# Substitutions in a minibinder against an SCO family protein

Our target was an SCO family protein from Terriglobia.

Target sequence: MACWSWTGSGSKLLLCAAAVALAACDSNSGLPVYNTVPQFTLTDQSGAAFDSSNLDKHIWVADFMFTSCPGPCPRMSSQMRQVQTALAYADVKILSFTIDPEHDTPQVLTDYAVRYAARPDIWHFLTGPVATLQHLDRDVFQLGDIDGTLQHSTRFILVDRKSRIRGFYQTSQPNEVPRLIADAKSLLRERS

Starting binder sequence: GHHRFSFRESIAYAEKLLEENGLEDNKEAQEALKEMAKALDGDDEDAYWKAFFEFYDVIDRHQ

Folding the sequences together gives this model.
């Protein structure tokens, strides 16, 4: 009949076991896991088809931009050039999606890419059907930039080797681009 | 539509960033802003982008 001290201990053991099970969810880098990016096909700045399968097993960083934007986009593209430089030692890709595909043709995007010293093997500028770009913007990345106005988010997005979104970075805020670079380096060390 | 880059609006945005980052008295940033405006007045796009990157290099060092 001395089992009540044991039953009390059993309840604490169940709480401890539940806490241990919950603590195992994001052990590798500690970065969250958000939406998974579905398959897409767009057109890169060279005019070639870009299939999202090119990103399989790559870490990548994304933003939304348009080439005629006078303020936030030039700053963001300058910041993305810094990301390209910091991560060039590794197999990390950069994708910039236009929110103005009617104006931002492949040739317009090539001229833009050259201005920012984009390496074609790393940094892809993507245009294509507005419906595809709207789906990525609104439903996948949850940014809402393509709404018939030429406004856009100043966020960068970090995606892992399994096409899972792992972070959002408000580039207008201090330390956000350094934080993105540090998190990308953490994902490079992550086993999966 | 004609979606054209506005150099004038780009300079206005850079001035706003300078103020927001508390760098109004930074000589290097102010010199780069002056060179952007001079390049616009002289219709010298290459000089504009050179000064543009000099300006943002200063801003980014203070991030």
């Amino acid at each position: 009949m001395a089992c009540w001290s044991w039953t009390g201990s059993g309840s604490k053991l169940l709480l401890c076991a539940a806490a241990v099970a919950l603590a195992a969810c994001d052990s590798n880098s500690g970065l969250p896991v958000y939406n998974t990016v579905p398959q897409f096909t767009l057109t890169d700045q060279s005019g070639a088809a870009f299939d999202s399968s090119n990103l399989d097993k790559h870490i990548w960083v994304a933003d939304f931009m348009f080439t005629s934007c006078p303020g936030p986009c030039p700053r963001m593209s300058s910041q993305m050039r810094q990301v390209q430089t910091a991560l060039a030692y590794a197999d990390v890709k950069i994708l910039s999606f236009t929110i103005d595909p009617e104006h931002d043709t492949p040739q317009v995007l090539t001229d833009y890419a050259v201005r920012y010293a984009a390496r074609p093997d790393i940094w892809h500028f993507l245009t294509g059907p507005v419906a595809t770009l709207q789906h990525l913007d609104r439903d996948v990345f949850q940014l809402g930039d393509i709404d018939g106005t030429l406004q856009h988010s100043t966020r960068f997005i970090l995606v892992d080797r399994k096409s899972r979104i792992r972070g959002f970075y408000q580039t207008s805020q201090p330390n956000e681009v350094p934080r993105l670079i540090a998190d990308a380096k953490s994902l490079l060390r992550e086993r999966s | 539509g004609h979606h054209r880059f506005s150099f004038r609006e780009s300079i206005a945005y850079a001035e706003k960033l300078l103020e927001e980052n508390g760098l109004e008295d930074n000589k290097e940033a102010q010199e780069a802003l002056k060179e952007m405006a001079k390049a616009l007045d002289g219709d010298d796009e290459d000089a504009y982008w050179k000064a543009f990157f000099e300006f943002y290099d200063v801003i980014d060092r203070h991030q």

Every structure and binding effect described here was computed, and none was measured.

## Around the target's Arg75 and Pro70

We began with Asn21→Tyr + Asp60→Asn in the binder. Asn21, in helix 1, had no steady partner, while Asp60, in helix 3, formed a salt bridge with the target's Arg75 and a hydrogen bond with its Gln82. The complex was predicted to be far tighter than with the starting design, and both substitutions were carried forward. Tyr21 grazed the target's Arg75, Thr171 and Ser172, and Asn60 hydrogen-bonded to its Ser78. The binder's Tyr13 also reached Arg75, perhaps helping to offset the lost salt bridge.

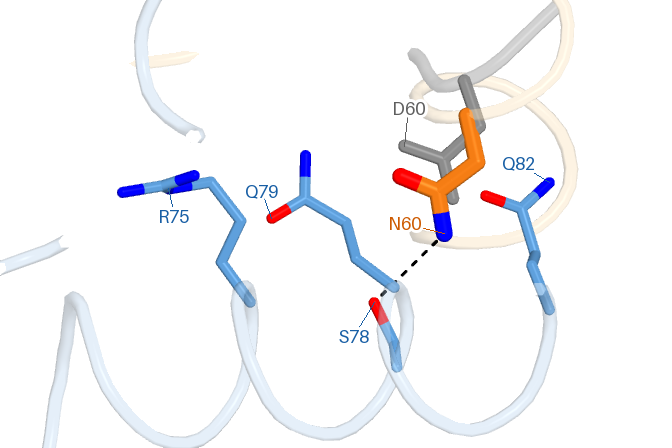
Asp60→Asn near the target's Arg75, Ser78, Gln79 and Gln82, with the old side chain gray, the new one orange and target residues blue. Here and below, any dashes link polar atoms that lie close in one sampled model; the text follows the consensus of the predictions, so the two can differ.

Next came Ser10→Ala + Arg61→Glu. Ser10, in helix 1, rested on the target's Pro70 and hydrogen-bonded to its backbone; Arg61 had no lasting contact. With these in place, the binder was predicted to roughly match the best design so far, and neither was kept. Ala10 still rested on Pro70 and Glu61 stayed unengaged, suggesting that the serine's hydrogen bond was dispensable.

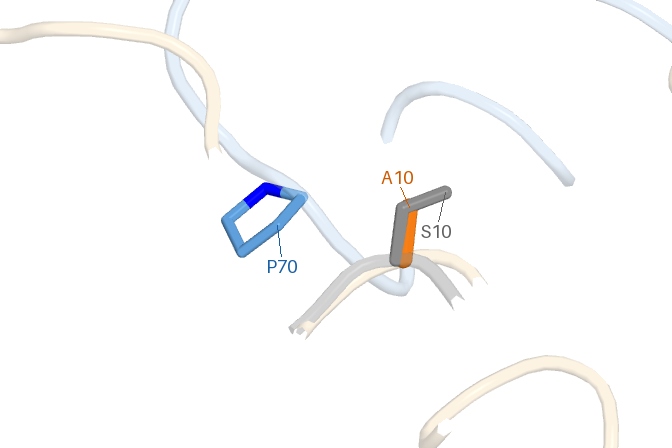
Ser10→Ala beside the target's Pro70.

Then we had Ser6→Thr + Leu17→Trp + Asn60→Leu + Gln63→Trp. Ser6 brushed the target's Pro70, Leu17 lay against Arg75, Asn60 bonded to Ser78, and Gln63 made a backbone hydrogen bond with Asn175. These changes sharply decreased predicted affinity. No reliable binding arrangement emerged, so we can only infer a cause: leucine cannot make the asparagine's side-chain hydrogen bond, and the tryptophans may have been too bulky.

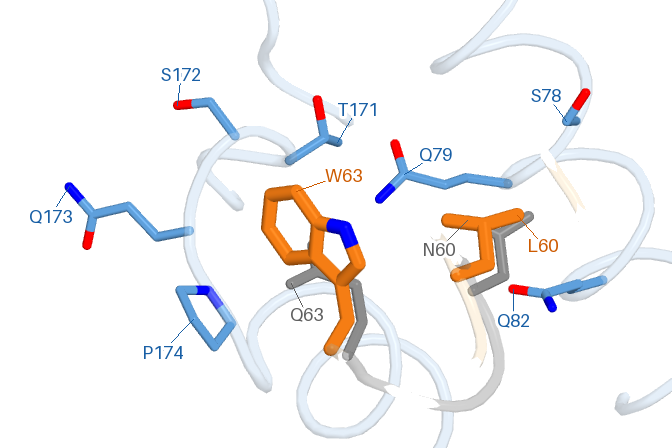
Gln63→Trp and Asn60→Leu near the target's Ser78, Gln79, Gln82 and Thr171 to Pro174.

## The binder's N-terminal loop and helix 3

In Phe5→Tyr + Ser10→Tyr + Leu17→Glu + Asp57→Trp, the original Phe5 covered the target's Ser68, Cys69, Pro70 and Pro74. Ser10 met Pro70, Leu17 met Arg75, and Asp57 formed a salt bridge with Arg81. The modelled complex was far looser than with the best design so far. The binder's position was uncertain. Tryptophan could not preserve the salt bridge, and a large ring at position 10 may have crowded Pro70.

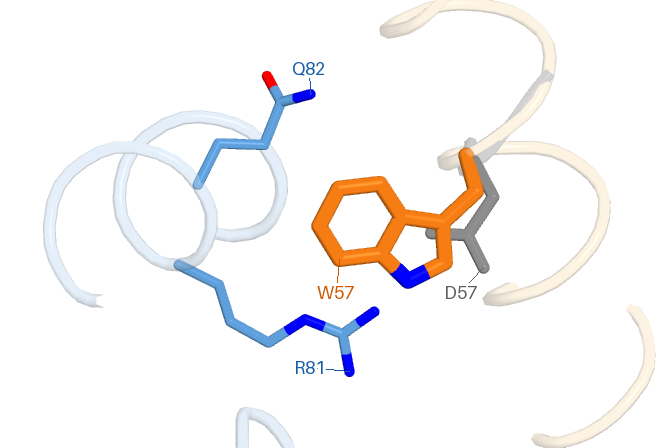
Asp57→Trp, laid onto the earlier design's pose, near the target's Arg81 and Gln82.

The following variant was Phe5→Tyr + Tyr21→Glu + Phe53→Asn + Asn60→His. Phe5 sat on the target's Pro70 patch, Tyr21 skimmed Arg75, Phe53 leaned on Arg81, Arg115 and Tyr116, and Asn60 met Ser78 and Gln82. With these in place, the binder was predicted to fall far short of the best design so far. It had no dependable placement. Small, polar Asn53 may have covered its target patch poorly, though any of the changes could have contributed.

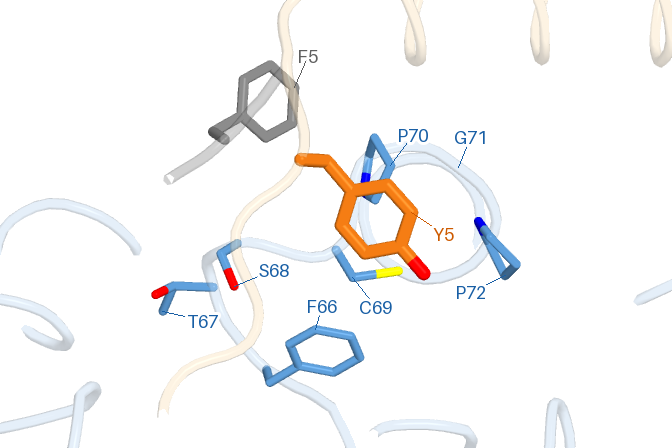
Phe5→Tyr, laid onto the earlier design's pose, beside target residues Phe66 to Pro72.

We turned to Gly1→Ile + His2→Phe + Ser6→Asp + Phe52→Leu. Gly1 and His2 had no steady partners, Ser6 grazed the target's Pro70, and Phe52, in helix 3, touched Pro74 and Tyr116. Together these changes increased predicted affinity, and all were carried forward. Ile1 brushed the target's Glu102 and His103, Phe2 remained free, Asp6 still grazed Pro70, and Leu52 kept only Pro74. The binder's Tyr56 now reached Pro74 too, perhaps given room by the smaller leucine. However, its Tyr13 left Arg75 and its Asn60 lost the bond to Ser78, so the contacts do not fully explain the gain.

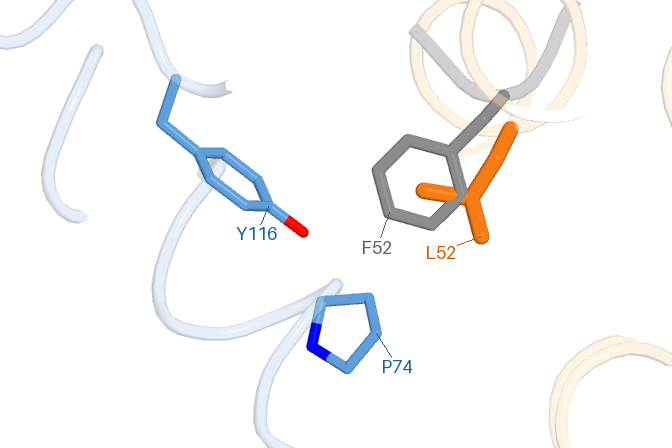
Phe52→Leu beside the target's Pro74 and Tyr116.

Now consider Ile1→Leu + Trp49→Tyr + Tyr56→Lys + Gln63→Asp. Trp49 lay against the target's Arg115 and Tyr56 against Pro74 and Arg75, while Ile1 and Gln63 made only glancing contacts. The complex was expected to be much looser than with the best design so far. No trustworthy arrangement was found. Aromatic rings pack well against proline and arginine, so shrinking one ring and replacing another with a positive charge beside Arg75 were plausible costs.

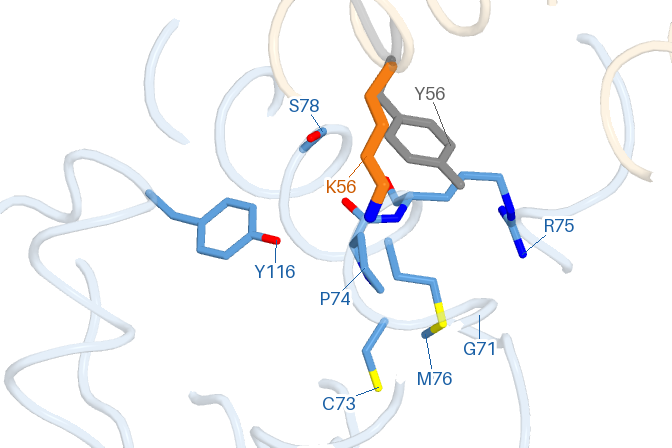
Tyr56→Lys, laid onto the earlier design's pose, near the target's Pro74, Arg75, Ser78 and Tyr116.

## Helix 1 and the target's Pro70–Gly71–Pro72 stretch

With Asp6→Leu + Glu9→Asp + Ser10→Asn + Gln63→Ser, attention moved to the target's Pro70. Asp6 grazed it, Glu9 and Ser10 rested on it, and Gln63 lightly touched the region around Asn175. This binder was predicted to perform far below the best design so far. Leu6 settled on the target's Ser68 and Pro70, Asp9 kept Pro70, and Asn10 bonded to the Gly71 backbone instead. Meanwhile, the binder's Phe5 lost Ser68, Cys69 and Pro70. The new contacts probably could not replace that ring's packing.

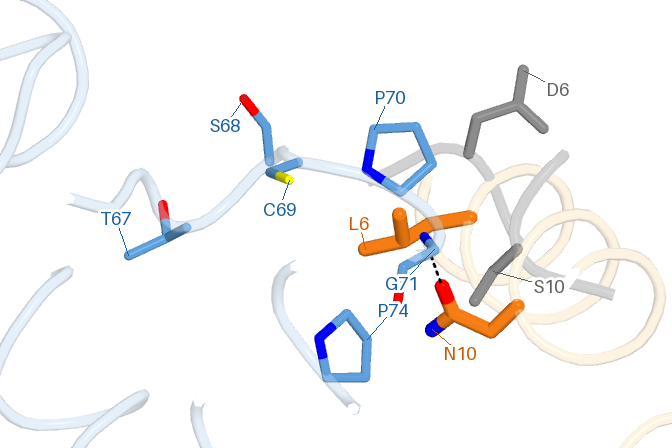
Ser10→Asn and Asp6→Leu beside target residues Thr67 to Gly71 and Pro74.

Next was Ser10→Lys + Tyr13→Arg + Tyr21→Thr + Tyr56→Leu. Ser10 touched the target's Pro70, Tyr13 covered Gly71 and Pro72, Tyr21 skimmed Arg75, and Tyr56 met Pro74 and Arg75. These changes greatly reduced computed affinity. The binder could not be placed with confidence. It had given up aromatic surface and added positive charges near the target's Arg75, either of which could have been unfavorable.

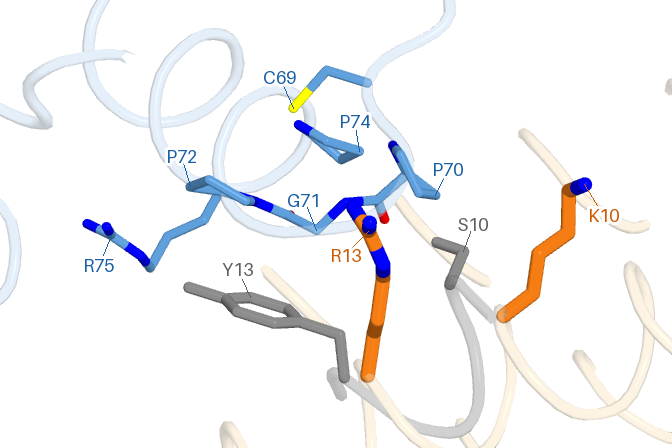
Tyr13→Arg and Ser10→Lys, laid onto the earlier design's pose, near target residues Cys69 to Pro72, Pro74 and Arg75.

The pair Tyr13→Asp + Phe53→Leu replaced the ring on the target's Gly71 and Pro72 and the ring on its Arg115 and Tyr116. The predicted complex was far looser than with the best design so far. Asp13 formed a salt bridge with Arg75, but Leu53 retained only Tyr116, and the binder's Phe5 slipped off Cys69 and Pro74. A new charge pair apparently did not make up for the lost packing.

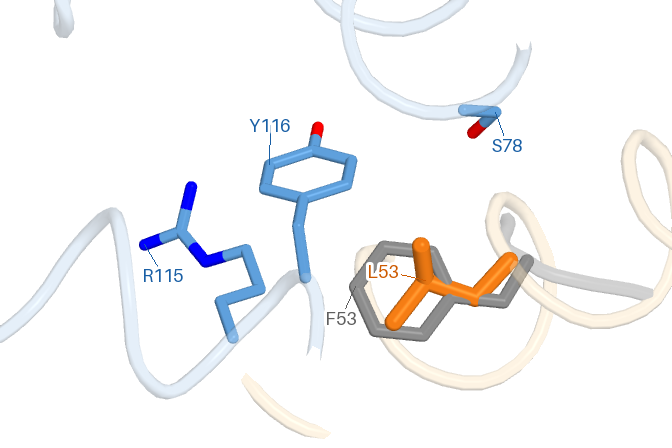
Phe53→Leu near the target's Ser78, Arg115 and Tyr116.

Tyr13→Trp + Phe53→Trp enlarged those same rings, the first on the target's Gly71 and Pro72 and the second on Arg115 and Tyr116. With both in place, the binder was predicted to trail the best design so far by a wide margin. Its placement was unresolved. Aromatic character alone seemed insufficient, and one or both sites may lack room for tryptophan.

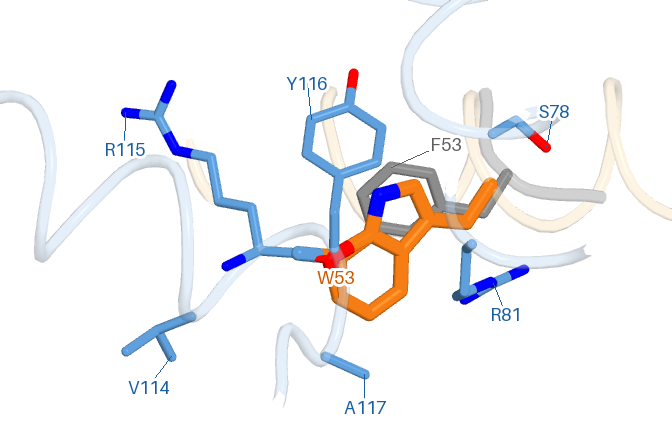
Phe53→Trp near the target's Ser78, Arg81, Arg115 and Tyr116.

## The binder's ends and the target's loops

We then tried Arg4→Tyr + Phe5→Ser + Tyr21→His + Gln63→Asn. Phe5 was seated on the target's Ser68, Cys69, Pro70 and Pro74, whereas Arg4, Tyr21 and Gln63 touched the target only lightly. These changes lowered predicted affinity steeply. No convincing complex emerged. Losing Phe5 is the natural suspect, since serine offers little surface to lay against prolines.

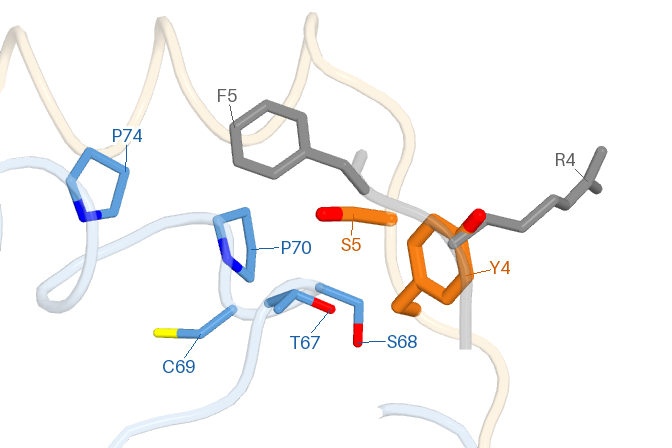
Arg4→Tyr and Phe5→Ser, laid onto the earlier design's pose, near target residues Thr67 to Pro70 and Pro74.

Phe5→Lys + Tyr13→Trp altered the binder's rings on either side of the target's Pro70: Phe5 reached toward Ser68, and Tyr13 lay over Gly71 and Pro72. The complex was predicted to be much looser than with the best design so far. Again the arrangement was uncertain. Flexible, charged lysine is a poor stand-in for a flat ring, and tryptophan may have misfitted at position 13.

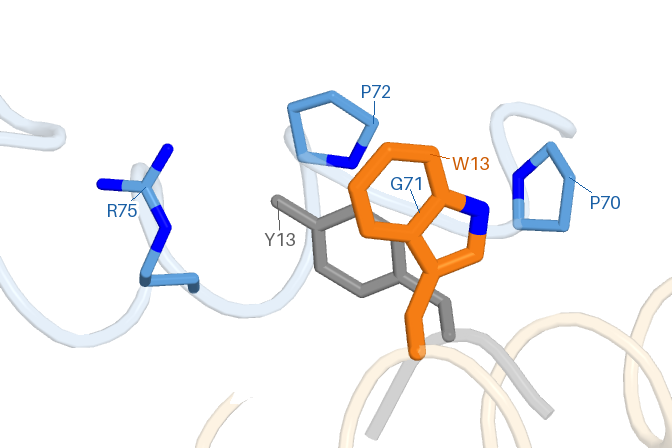
Tyr13→Trp near the target's Pro70, Gly71, Pro72 and Arg75.

In Tyr13→His + Gln63→Phe, the original tyrosine covered the target's Gly71 and Pro72, and the terminal glutamine hovered near Pro174 and Asn175. With these in place, the binder was predicted to underperform the best design so far. His13 kept both partners, Phe63 made a backbone hydrogen bond with Asn175, and the binder's Asn60 regained Ser78. These contacts do not explain the decline, though histidine's smaller, more polar ring may pack less well.

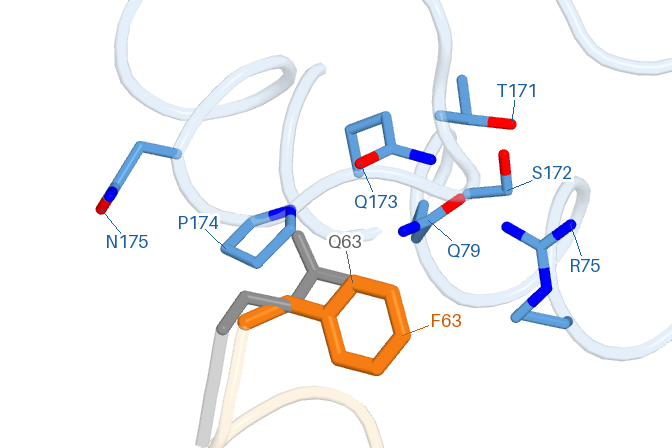
Gln63→Phe near the target's Arg75, Gln79 and Thr171 to Asn175.

Then came His3→Met + Phe5→Tyr. His3 lay against the target's Asp100 and Leu150, with a backbone hydrogen bond to His103, and Phe5 spanned Ser68, Cys69, Pro70 and Pro74. The pair greatly decreased modelled affinity. Met3 found no steady partner, and Tyr5 held only Pro70. The added hydroxyl may fit this patch poorly, consistent with the earlier Tyr5 variants, but the loss of His3 could also be responsible.

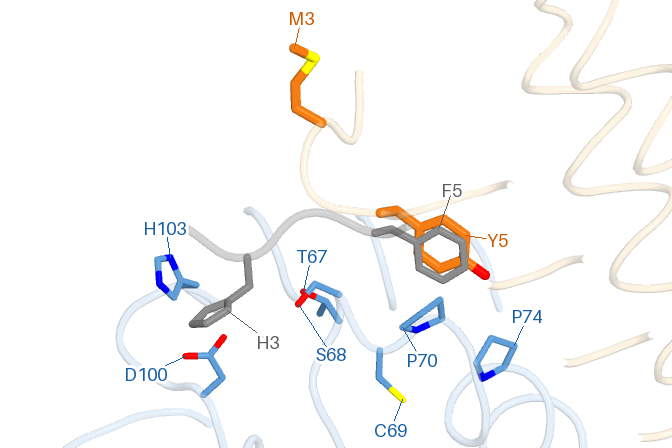
Phe5→Tyr and His3→Met near the target's Ser68, Cys69, Pro70, Pro74, Asp100 and His103.

## The target's proline patch and Arg115–Tyr116

Ser10→Ala + Phe53→Ile combined a residue that packed and hydrogen-bonded at the target's Pro70 with one that rested on Arg115 and Tyr116. The complex was predicted to be tighter than with the best design so far, and both substitutions were carried forward. Ala10 stayed on Pro70, and Ile53 kept both partners, unlike the earlier leucine. The binder's Asp57 regained its salt bridge with Arg81 and its Asn60 bonded to the Arg75 backbone, although Phe5 left Pro74 and Leu17 left Arg75. Isoleucine's compact, branched shape may have seated helix 3 better, but neither substitution was tested alone.

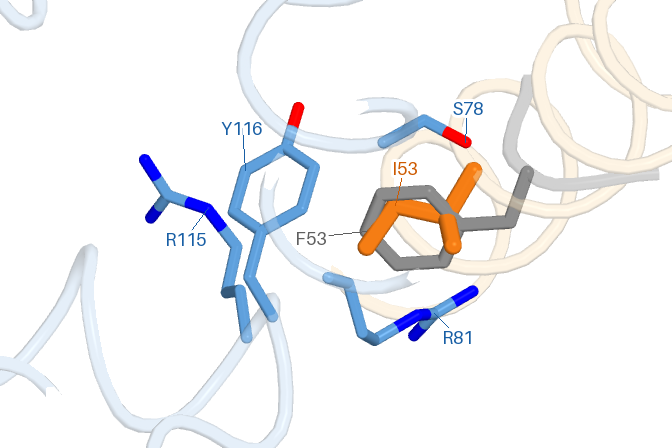
Phe53→Ile near the target's Ser78, Arg81, Arg115 and Tyr116.

We followed with Arg4→Ala + Glu9→Asp + Leu52→Glu + Gln63→Lys. Arg4 grazed the target's Ser68, Glu9 rested on Pro70, Leu52 rested on Pro74, and Gln63 made a backbone bond with Asn175. With these in place, the binder was predicted to do far worse than the best design so far. No reliable placement was obtained. Putting a charge against nonpolar Pro74 was a plausible cause.

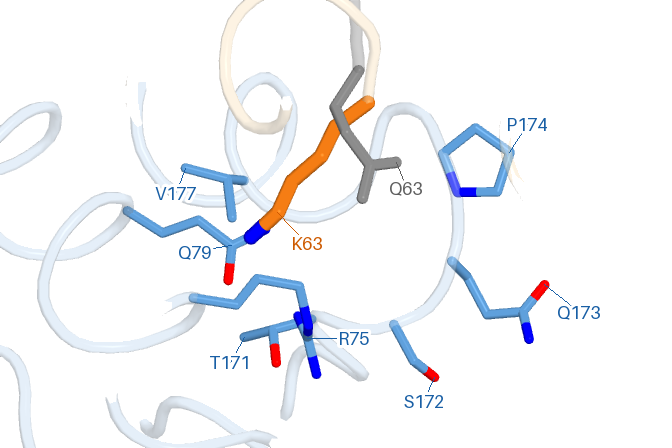
Gln63→Lys, laid onto the earlier design's pose, near the target's Arg75, Gln79, Thr171 to Pro174 and Val177.

Arg4→Gly + Asp43→His changed two binder loop residues: Arg4 brushed the target's Ser68, and Asp43 had no steady partner. The pair left predicted affinity about the same and was not kept. Gly4 lightly touched the target's Ser68 and His103, and His43 remained free, suggesting that neither original side chain contributed much.

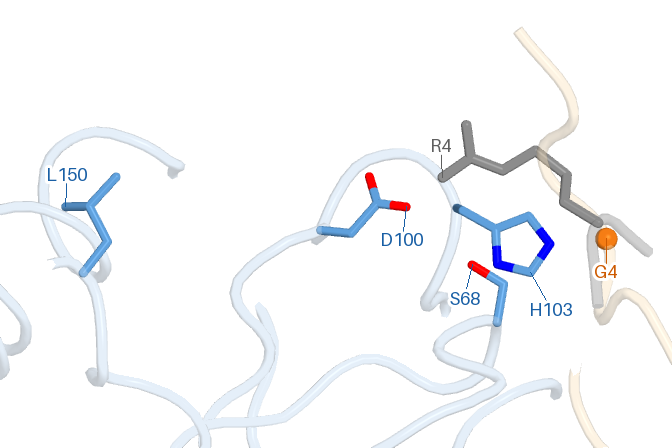
Arg4→Gly near the target's Ser68, Asp100, His103 and Leu150.

## What this target wants from a binder

The best design overall carried Gly1→Ile + His2→Phe + Ser6→Asp + Ser10→Ala + Asn21→Tyr + Phe52→Leu + Phe53→Ile + Asp60→Asn. It was predicted to bind far better than the starting design, with a confidently modelled interface.

Final binder sequence: IFHRFDFREAIAYAEKLLEEYGLEDNKEAQEALKEMAKALDGDDEDAYWKALIEFYDVINRHQ

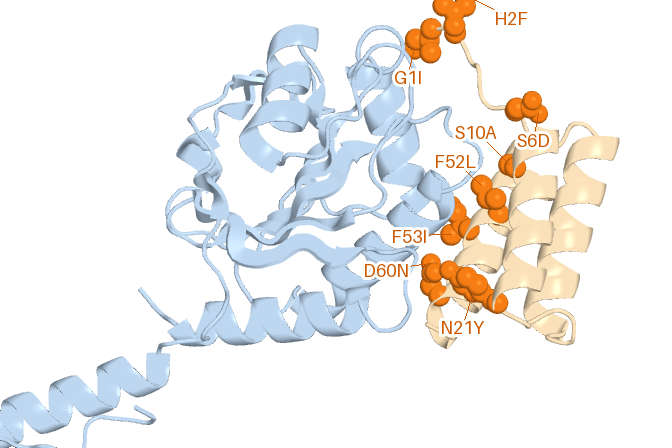
The final complex, with the target pale blue, the binder pale orange and side chains that differ from the start as orange spheres.

The predictions favored close packing over the target's Ser68 to Pro74 stretch. The binder supplied it with Phe5, Glu9, a small alanine or serine at position 10, and Tyr13 over the target's Gly71 and Pro72. Every variant that replaced Phe5 or Tyr13 fared worse, though always with other substitutions present.

Along helix 3, they favored nonpolar side chains of the right shape: Trp49 on the target's Arg115, Leu52 on Pro74, Ile53 on Arg115 and Tyr116, and Tyr56 on Pro74 and Arg75. Beyond these came polar partners, with the binder's Asp57 pairing with Arg81, its Asn60 hydrogen-bonding to Ser78 and the Arg75 backbone, and its Gln63 backbone meeting Asn175.

The predictions argued against combinations that put charges in place of the rings or leucine covering the target's prolines, bulky residues at binder position 10, or tryptophan at positions 13 and 53. Overall, they favored preserving well-fitted packing over trading it for a new salt bridge.